Minibinder variants against a peptidase M10 domain

The target was the peptidase M10 metallopeptidase domain-containing protein from Actinoplanes sp. OR16.

Target sequence: MPCQTDNADVYWYADLNDPGELESDDLAALRSMLTNEYSPTDLAIHYDSTPVFDGAAETDIIFQEAEAALPLPSNDLWGIMWCNGQAAAAYECDQAYVRIKSPDGFRVYGGSVACHETGHAVGLVHGDDAYPQVYIDSSALGCMTSGSNFPPGLSGNNAYFINQTYS

Starting binder sequence: EDSYLFIYESKNGNTFYVYFNEDGGTMYVEDDSGVYIFDFKSNNDDDSFDPYLDVLRAFIEEFLDEDFDDLELIEDYFFRPRR

Folding the sequences together gives this model.
Amino acid sequence: MPCQTDNADVYWYADLNDPGELESDDLAALRSMLTNEYSPTDLAIHYDSTPVFDGAAETDIIFQEAEAALPLPSNDLWGIMWCNGQAAAAYECDQAYVRIKSPDGFRVYGGSVACHETGHAVGLVHGDDAYPQVYIDSSALGCMTSGSNFPPGLSGNNAYFINQTYS
Amino acid sequence: EDSYLFIYESKNGNTFYVYFNEDGGTMYVEDDSGVYIFDFKSNNDDDSFDPYLDVLRAFIEEFLDEDFDDLELIEDYFFRPRR
């Protein structure tokens, strides 16, 4: 099931407070990935220097780095994405969280894990829900490929879908 | 590839919809507050559900502060997810 922010103007924040703080090189990798891959789509990507963490006046995506005091549910995960508040329509999020495995999950394969998890926050899915339908390891899925090694960046299929959702 | 839906109900009346592919790298959990998407580091090569169930238990107990053993499996379905 897709989940998507309710707004084409996507304000994002990297949580800089313990627990969940991003190190400076992880933040730089995240900013570079969002600029290179998501800013060319119909989304408008804005860093939010004054984040709002309750869903009323939203920062749209909060990025966190997992650690012992703020863990992922399992060491078998690269990351999780979830909605921290439902907008008026089902499956629209007021605010999404993305938590990615420390220490280098934001930098793995040129930011491909961060690209993947961000895709879930803007309505992207895997191969069996993609158009056209493909295997989960197809290069047509760009960074939305499932499994152990995500290709870097968005594919044309990814961008097409984002633009259909947010245009 | 095949997908499964499991529907659990807690003693408090909360319903959890759990989706996953048998050999995929992602699990989805939906409750009345939203959707949670879990991305695994490796493909499941042996068709076992145990890694998914381990993550589901940890999520229910640590993130939602509920007792996984109190959940009742109500229904299960074999299914192809929609776009």

All structures and effects on binding described here were predicted by computation, not measured.

Variant 1. N21R + D39F left predicted binding about level with the starting design, which remained the baseline. Binder R21 replaced a hydrogen bond to target D128 with a salt bridge. In the binder's fourth strand, F39 gave up hydrogen bonds to target H116 and H120 but kept its backbone pairing with W78 and G79. Added nonpolar packing and relief of the charge repulsion with target E117 may have offset that loss.

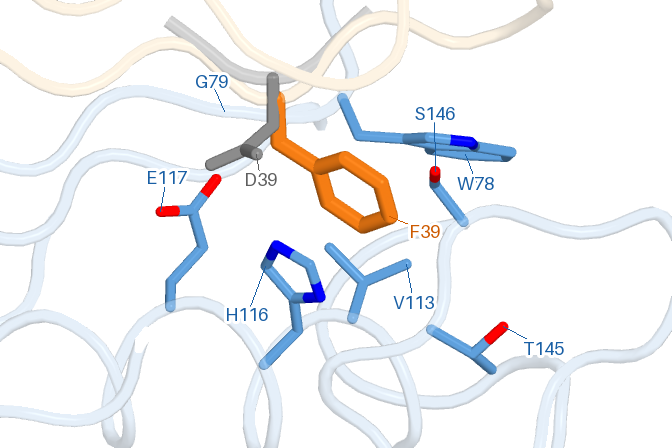
D39F near target W78, V113, H116 and E117, with the old side chain gray, the new one orange and target residues blue. Throughout, dashed lines are the polar contacts of just the one model drawn; a bond that most other predictions lack is treated as absent in the text.

Variant 2. E1M + R82N produced no appreciable predicted change and was not kept. Methionine at the binder's N-terminus removed a negative charge near target D128 and rested against D128 and Q133, apparently to little effect. Binder position 82 had no lasting contact in either form.

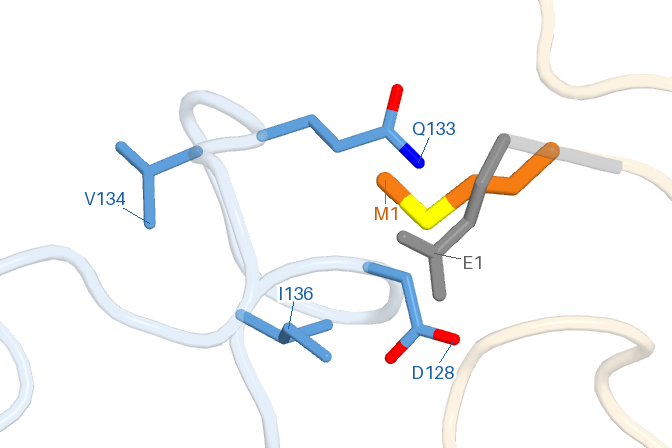
E1M beside target D128, Q133, V134 and I136.

Variant 3. N21S + P81Q was expected to bind much like the baseline, which stayed in place. The short serine in the binder's second strand lost the hydrogen bond to target D128, and binder Q81 only grazed that residue. The bond therefore seemed dispensable.

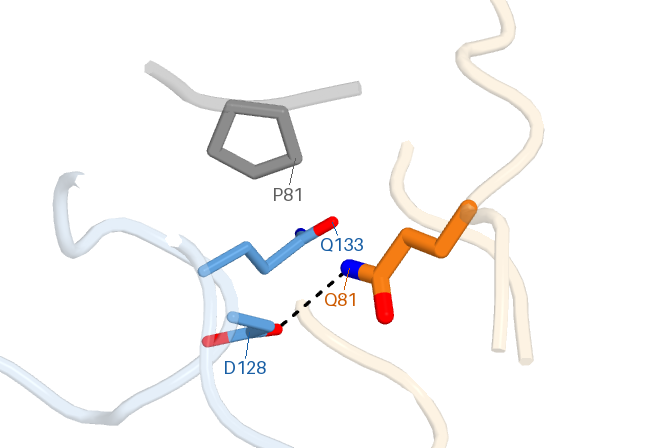
P81Q near target D128 and Q133, with the old binder overlaid on the new pose.

Variant 4. N21H + F63W gave a predicted gain and became the baseline. Binder H21 preserved the hydrogen bond to target D128. In the binder's helix, W63 kept the phenylalanine's contacts with target P73 and I80 and also reached W82 and R99. A broad indole suits a patch of ring and aliphatic surfaces, although the two substitutions were not tested separately.

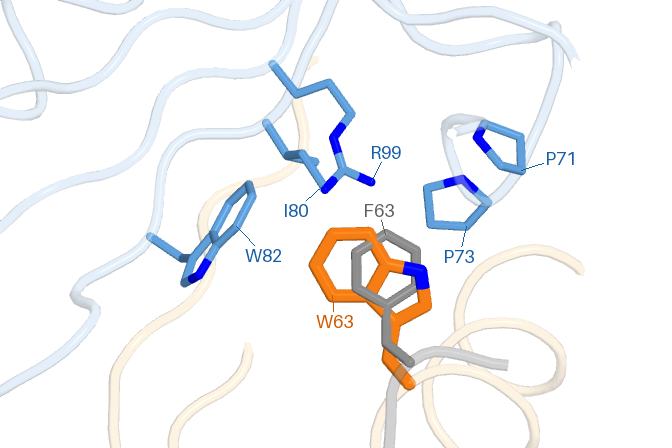
F63W among target P71, P73, I80, W82 and R99.

Variant 5. D39L + K41W brought a large predicted loss and was discarded. No reliable bound arrangement emerged, so the new contacts were unknown. Binder D39 and K41 had paired with the target backbone at D76, W78 and G79. Leucine could not supply the aspartate's bonds to the target histidines, but neither could the tolerated phenylalanine, so poor fit of the leucine or the bulky tryptophan seemed more likely.

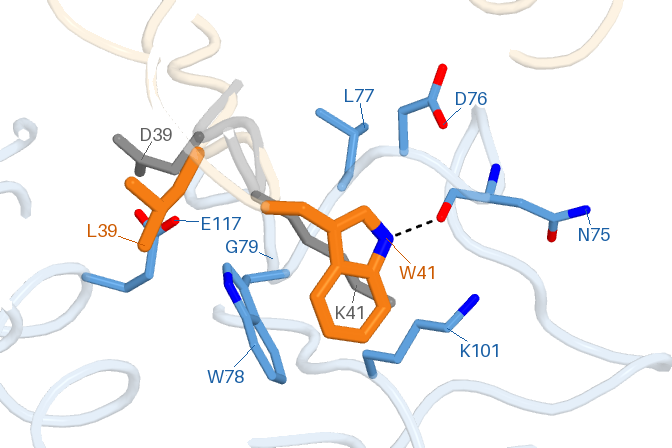
K41W and D39L with target D76, L77, W78, K101 and E117.

Variant 6. Y28M + F40Q was expected to be a much weaker binder and was set aside. Binder M28 still lay against target M1, as the tyrosine had. Binder F40 had covered target D76 and L77, whereas glutamine only brushed that loop. Losing nonpolar cover over L77 was the likelier cause.

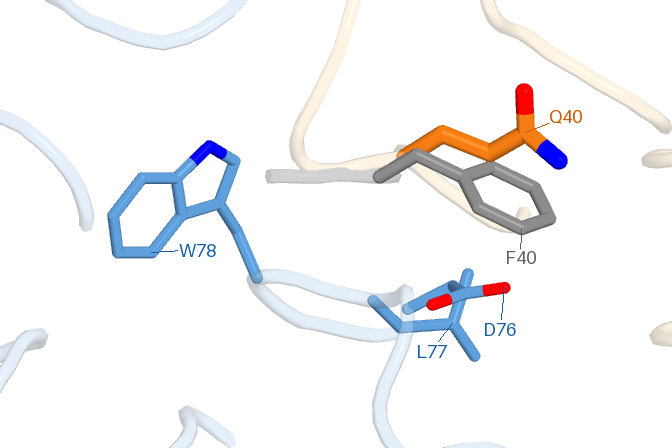
F40Q beside target D76, L77 and W78.

Variant 7. With E1I + F38L, predicted binding held roughly steady, and the baseline was retained. Binder I1 touched target D128 without the glutamate's repulsion, while binder H21 lost its hydrogen bond there. In the fourth strand, L38 met target L77 and I80 just as phenylalanine had, suggesting that this greasy patch did not require an aromatic ring.

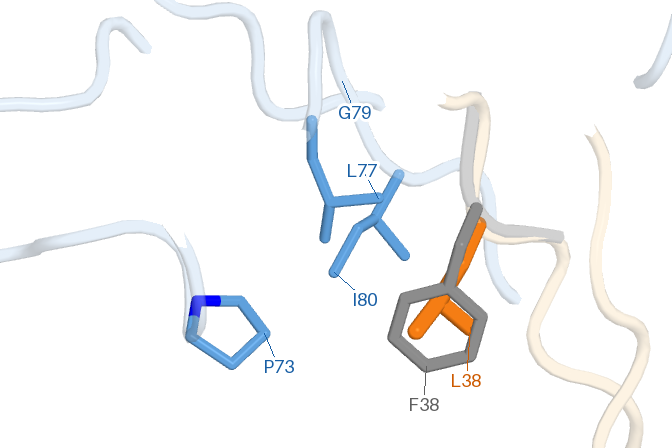
F38L near target P73, L77, G79 and I80.

Variant 8. I37R + F40L + A58G led to a large predicted loss, with no dependable model of the complex, and was dropped. Binder I37 had paired with the backbone of target M81 and nestled against M81 and H120, a setting probably ill suited to a long, charged arginine. Leucine also shrank the side chain facing target L77, and glycine removed a methyl group from target P73 and may have loosened the binder's helix.

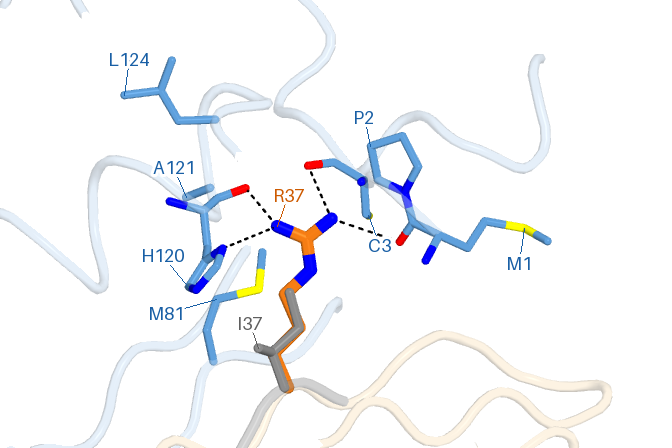
I37R near target M1, M81, H120, A121 and L124.

Variant 9. G25Y + W63F was predicted to be about neutral and was not adopted. In a binder loop, Y25 reached target I136, S146 and G147, where glycine had made no lasting contact. Binder F63 lost target I80 but still touched P73, W82 and R99, so tryptophan was not essential for that reach. A gain at one site may have cancelled a loss at the other.

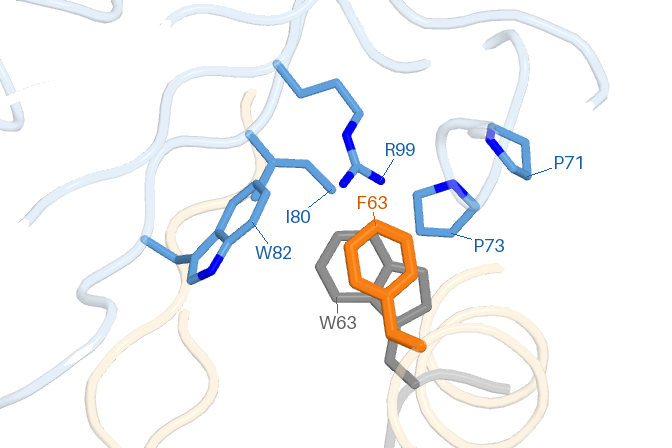
W63F among target P71, P73, I80, W82 and R99.

Variant 10. E30Q + F59V was expected to be a weaker binder, leaving the baseline unchanged. Binder Q30 lost the glutamate's contact with target M1, while V59 sat closer to target P73 than phenylalanine had. These small shifts did not clearly explain the loss; a β-branched valine may have suited the binder's helix poorly.

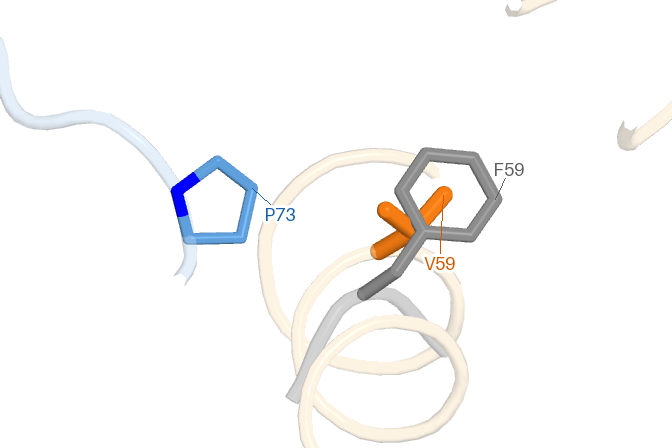
F59V next to target P73.

Variant 11. A large predicted loss followed I37L + F40D, which yielded no credible complex and was rejected. Aspartate put a negative charge where binder F40 had met the nonpolar L77 and acidic D76 of the target, a probable mismatch with both. Leucine kept position 37 hydrophobic, but its different branching may have fitted the strand, or target M81 and H120, less well.

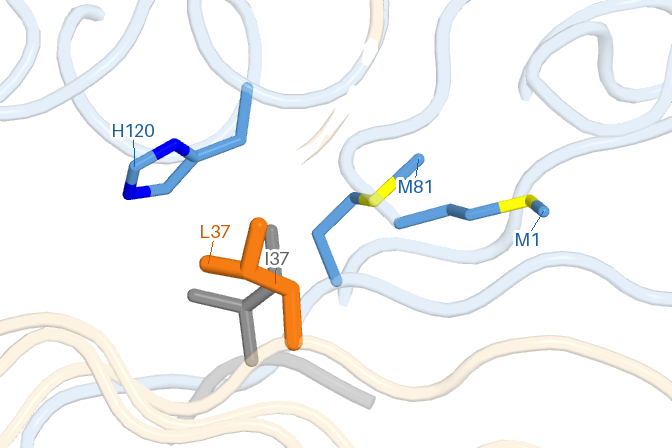
I37L with target M1, M81 and H120.

Variant 12. H21Y + F38S was expected to be a far weaker binder and went no further. Its placement on the target was too uncertain to read contacts. Binder position 21 had already accepted several side chains, so suspicion fell mainly on position 38, where a small, polar serine could hardly cover target L77 and I80 as phenylalanine or leucine had.

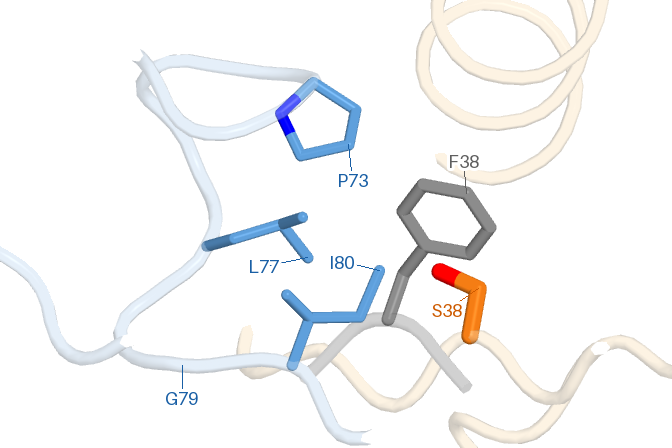
F38S near target P73, L77, G79 and I80.

Variant 13. Y28N + R82N made little predicted difference and was not carried forward. In the binder's third strand, N28 scarcely reached target M1, while binder N82 kept a hydrogen bond to target Q133. Tolerance of a small residue at position 28 strengthened the case that F40Q had caused the loss in variant 6.

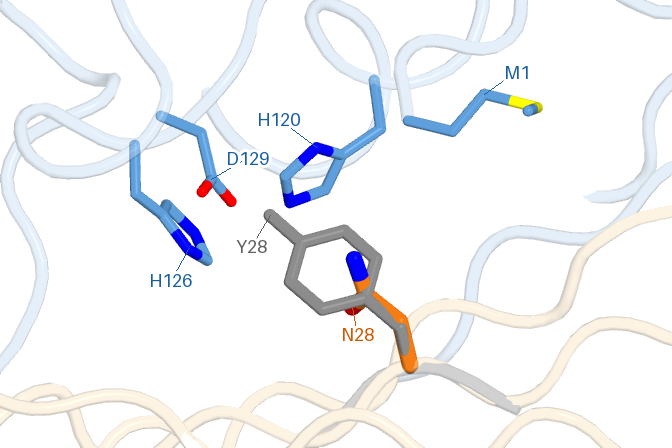
Y28N near target M1, H120, H126 and D129.

Variant 14. N43V + V55H registered a predicted loss, so the baseline stood. Binder position 43 only skimmed target I136 and G147 in either form. From the helix, H55 formed a hydrogen bond to target S74 and leaned on D76, but binder K41 lost its bond to the backbone of target N75. The larger histidine may have disturbed the fit along this target loop.

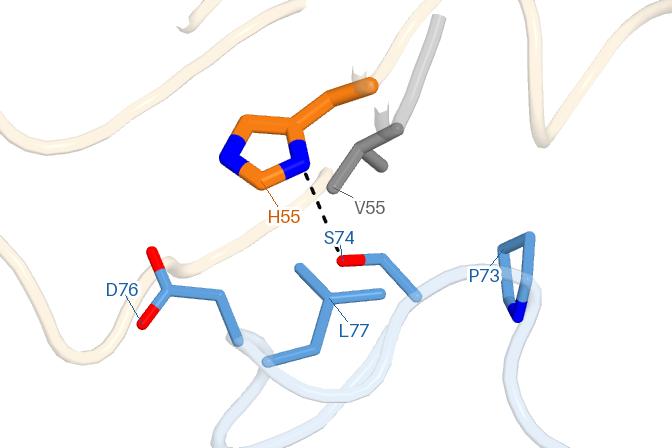
V55H beside target P73, S74, D76 and L77.

Variant 15. T26S + D39E + W63H incurred a large predicted loss, gave no trustworthy binding mode and was not kept. Serine removed a methyl group from the binder residue that had bonded to and rested on target H126. Glutamate lengthened the acid beside target H116, E117 and H120, and histidine offered less nonpolar surface to target P73, I80 and W82. Any of these could have contributed.

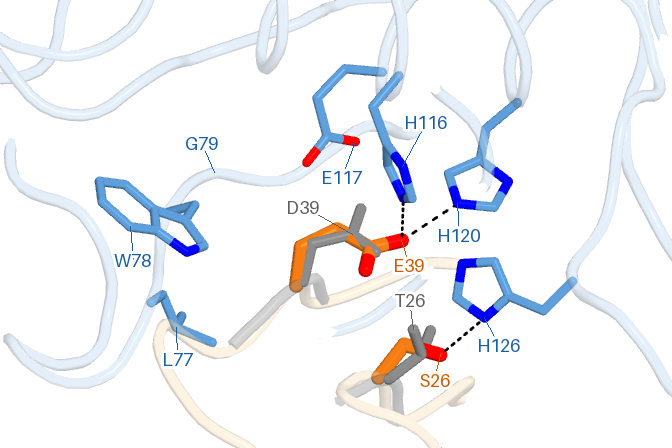
D39E and T26S with target W78, H116, E117, H120 and H126.

Variant 16. F38M + K41I + P51R was expected to be a stronger binder and became the baseline. The flexible binder M38 touched target P73 as well as L77 and I80. Binder I41 lost the hydrogen bond to target N75 but kept the backbone pairing with D76 and the packing on L77, W78 and K101, without lysine's repulsion from K101. In the helix, R51 added a salt bridge to target D76 and a hydrogen bond to its backbone. Better charge matching was a plausible reason, though no substitution was isolated.

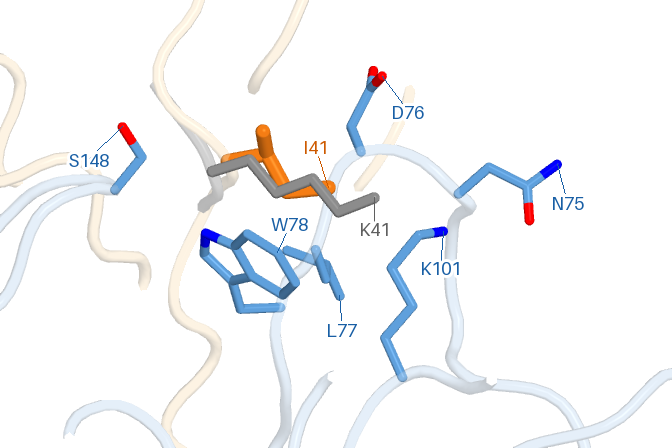
K41I among target N75, D76, L77, W78, K101 and S148.

Variant 17. F40L + S42R caused no clear predicted change and was not taken up. Binder L40 preserved the contact with target L77, and R42 touched target G147 where serine had touched S148. Binder R51 lost some contact with target D76. Leucine thus seemed adequate at position 40, pointing to I37R or A58G in variant 8, although the baseline had since changed.

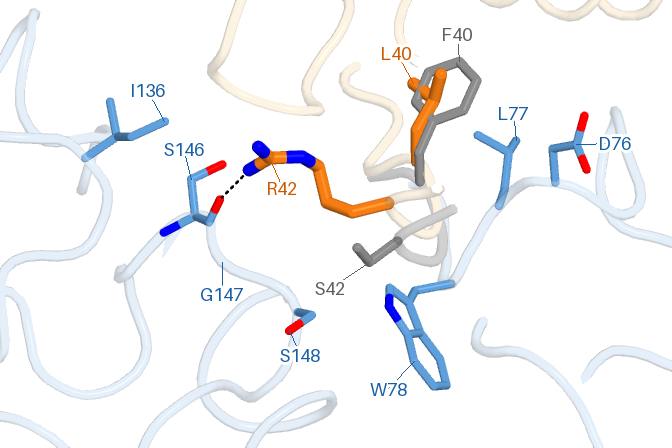
S42R and F40L with target D76, L77, W78, S146, G147 and S148.

Variant 18. G25Y + Y28T delivered a predicted gain and was carried forward. Binder Y25 lay along target S146, G147 and S148, a stretch of small residues that leaves room for a flat ring, while T28 retained only a glancing contact with target M1. Binder E1 gained contacts with target H126 and D129, and R51 lost its bond to the D76 backbone. The added tyrosine surface probably helped, but G25Y had brought no net gain alongside W63F, so the credit remained with the pair.

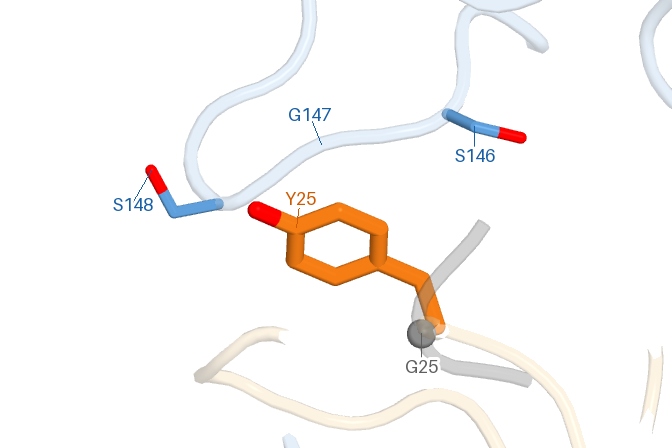
G25Y beside target S146, G147 and S148.

Variant 18 was the best design overall, carrying N21H + G25Y + Y28T + F38M + K41I + P51R + F63W. It had a confidently modelled interface and was expected to be a much stronger binder than the starting design.

Final binder sequence: EDSYLFIYESKNGNTFYVYFHEDGYTMTVEDDSGVYIMDFISNNDDDSFDRYLDVLRAFIEEWLDEDFDDLELIEDYFFRPRR

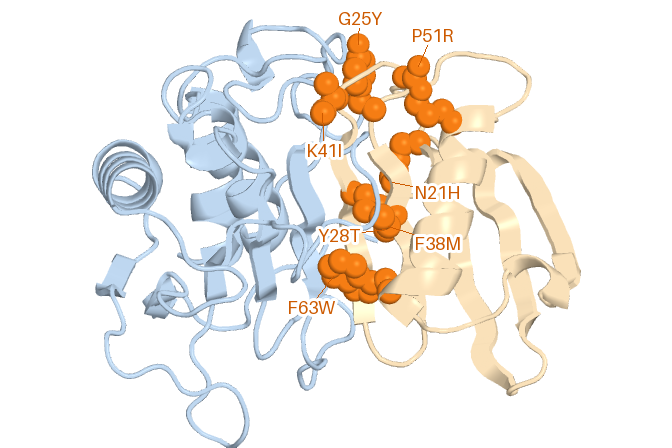
The final complex, with the target pale blue, the binder pale orange and side chains that differ from the start shown as orange spheres.

The predictions favored a binder whose strand, at positions 35 to 41, paired with the target backbone from D76 to C83. Along it they favored isoleucine at 37 against target M81 and H120, methionine, phenylalanine or leucine at 38 over L77 and I80, and phenylalanine or leucine at 40 on L77. Aspartate at 39 bonded to target H116 and H120, though phenylalanine was tolerated, and isoleucine at 41 avoided repulsion from target K101.

Around that strand, the best models placed a large aromatic at binder position 63 over target P73, I80, W82 and R99, tyrosine at 25 along S146 to S148, and threonine at 26 against H126. Binder positions 21 and 28 and the termini appeared permissive, and arginine at 51 was less certain, since its contacts with target D76 did not persist in the final model. The predictions argued most against polar or charged residues at 38 and 40. They also counselled caution with replacing I37, with leucine or glutamate at 39, tryptophan at 41, and with H55, G58, V59 or H63 in the binder's helix, although each of these was tried only in combination.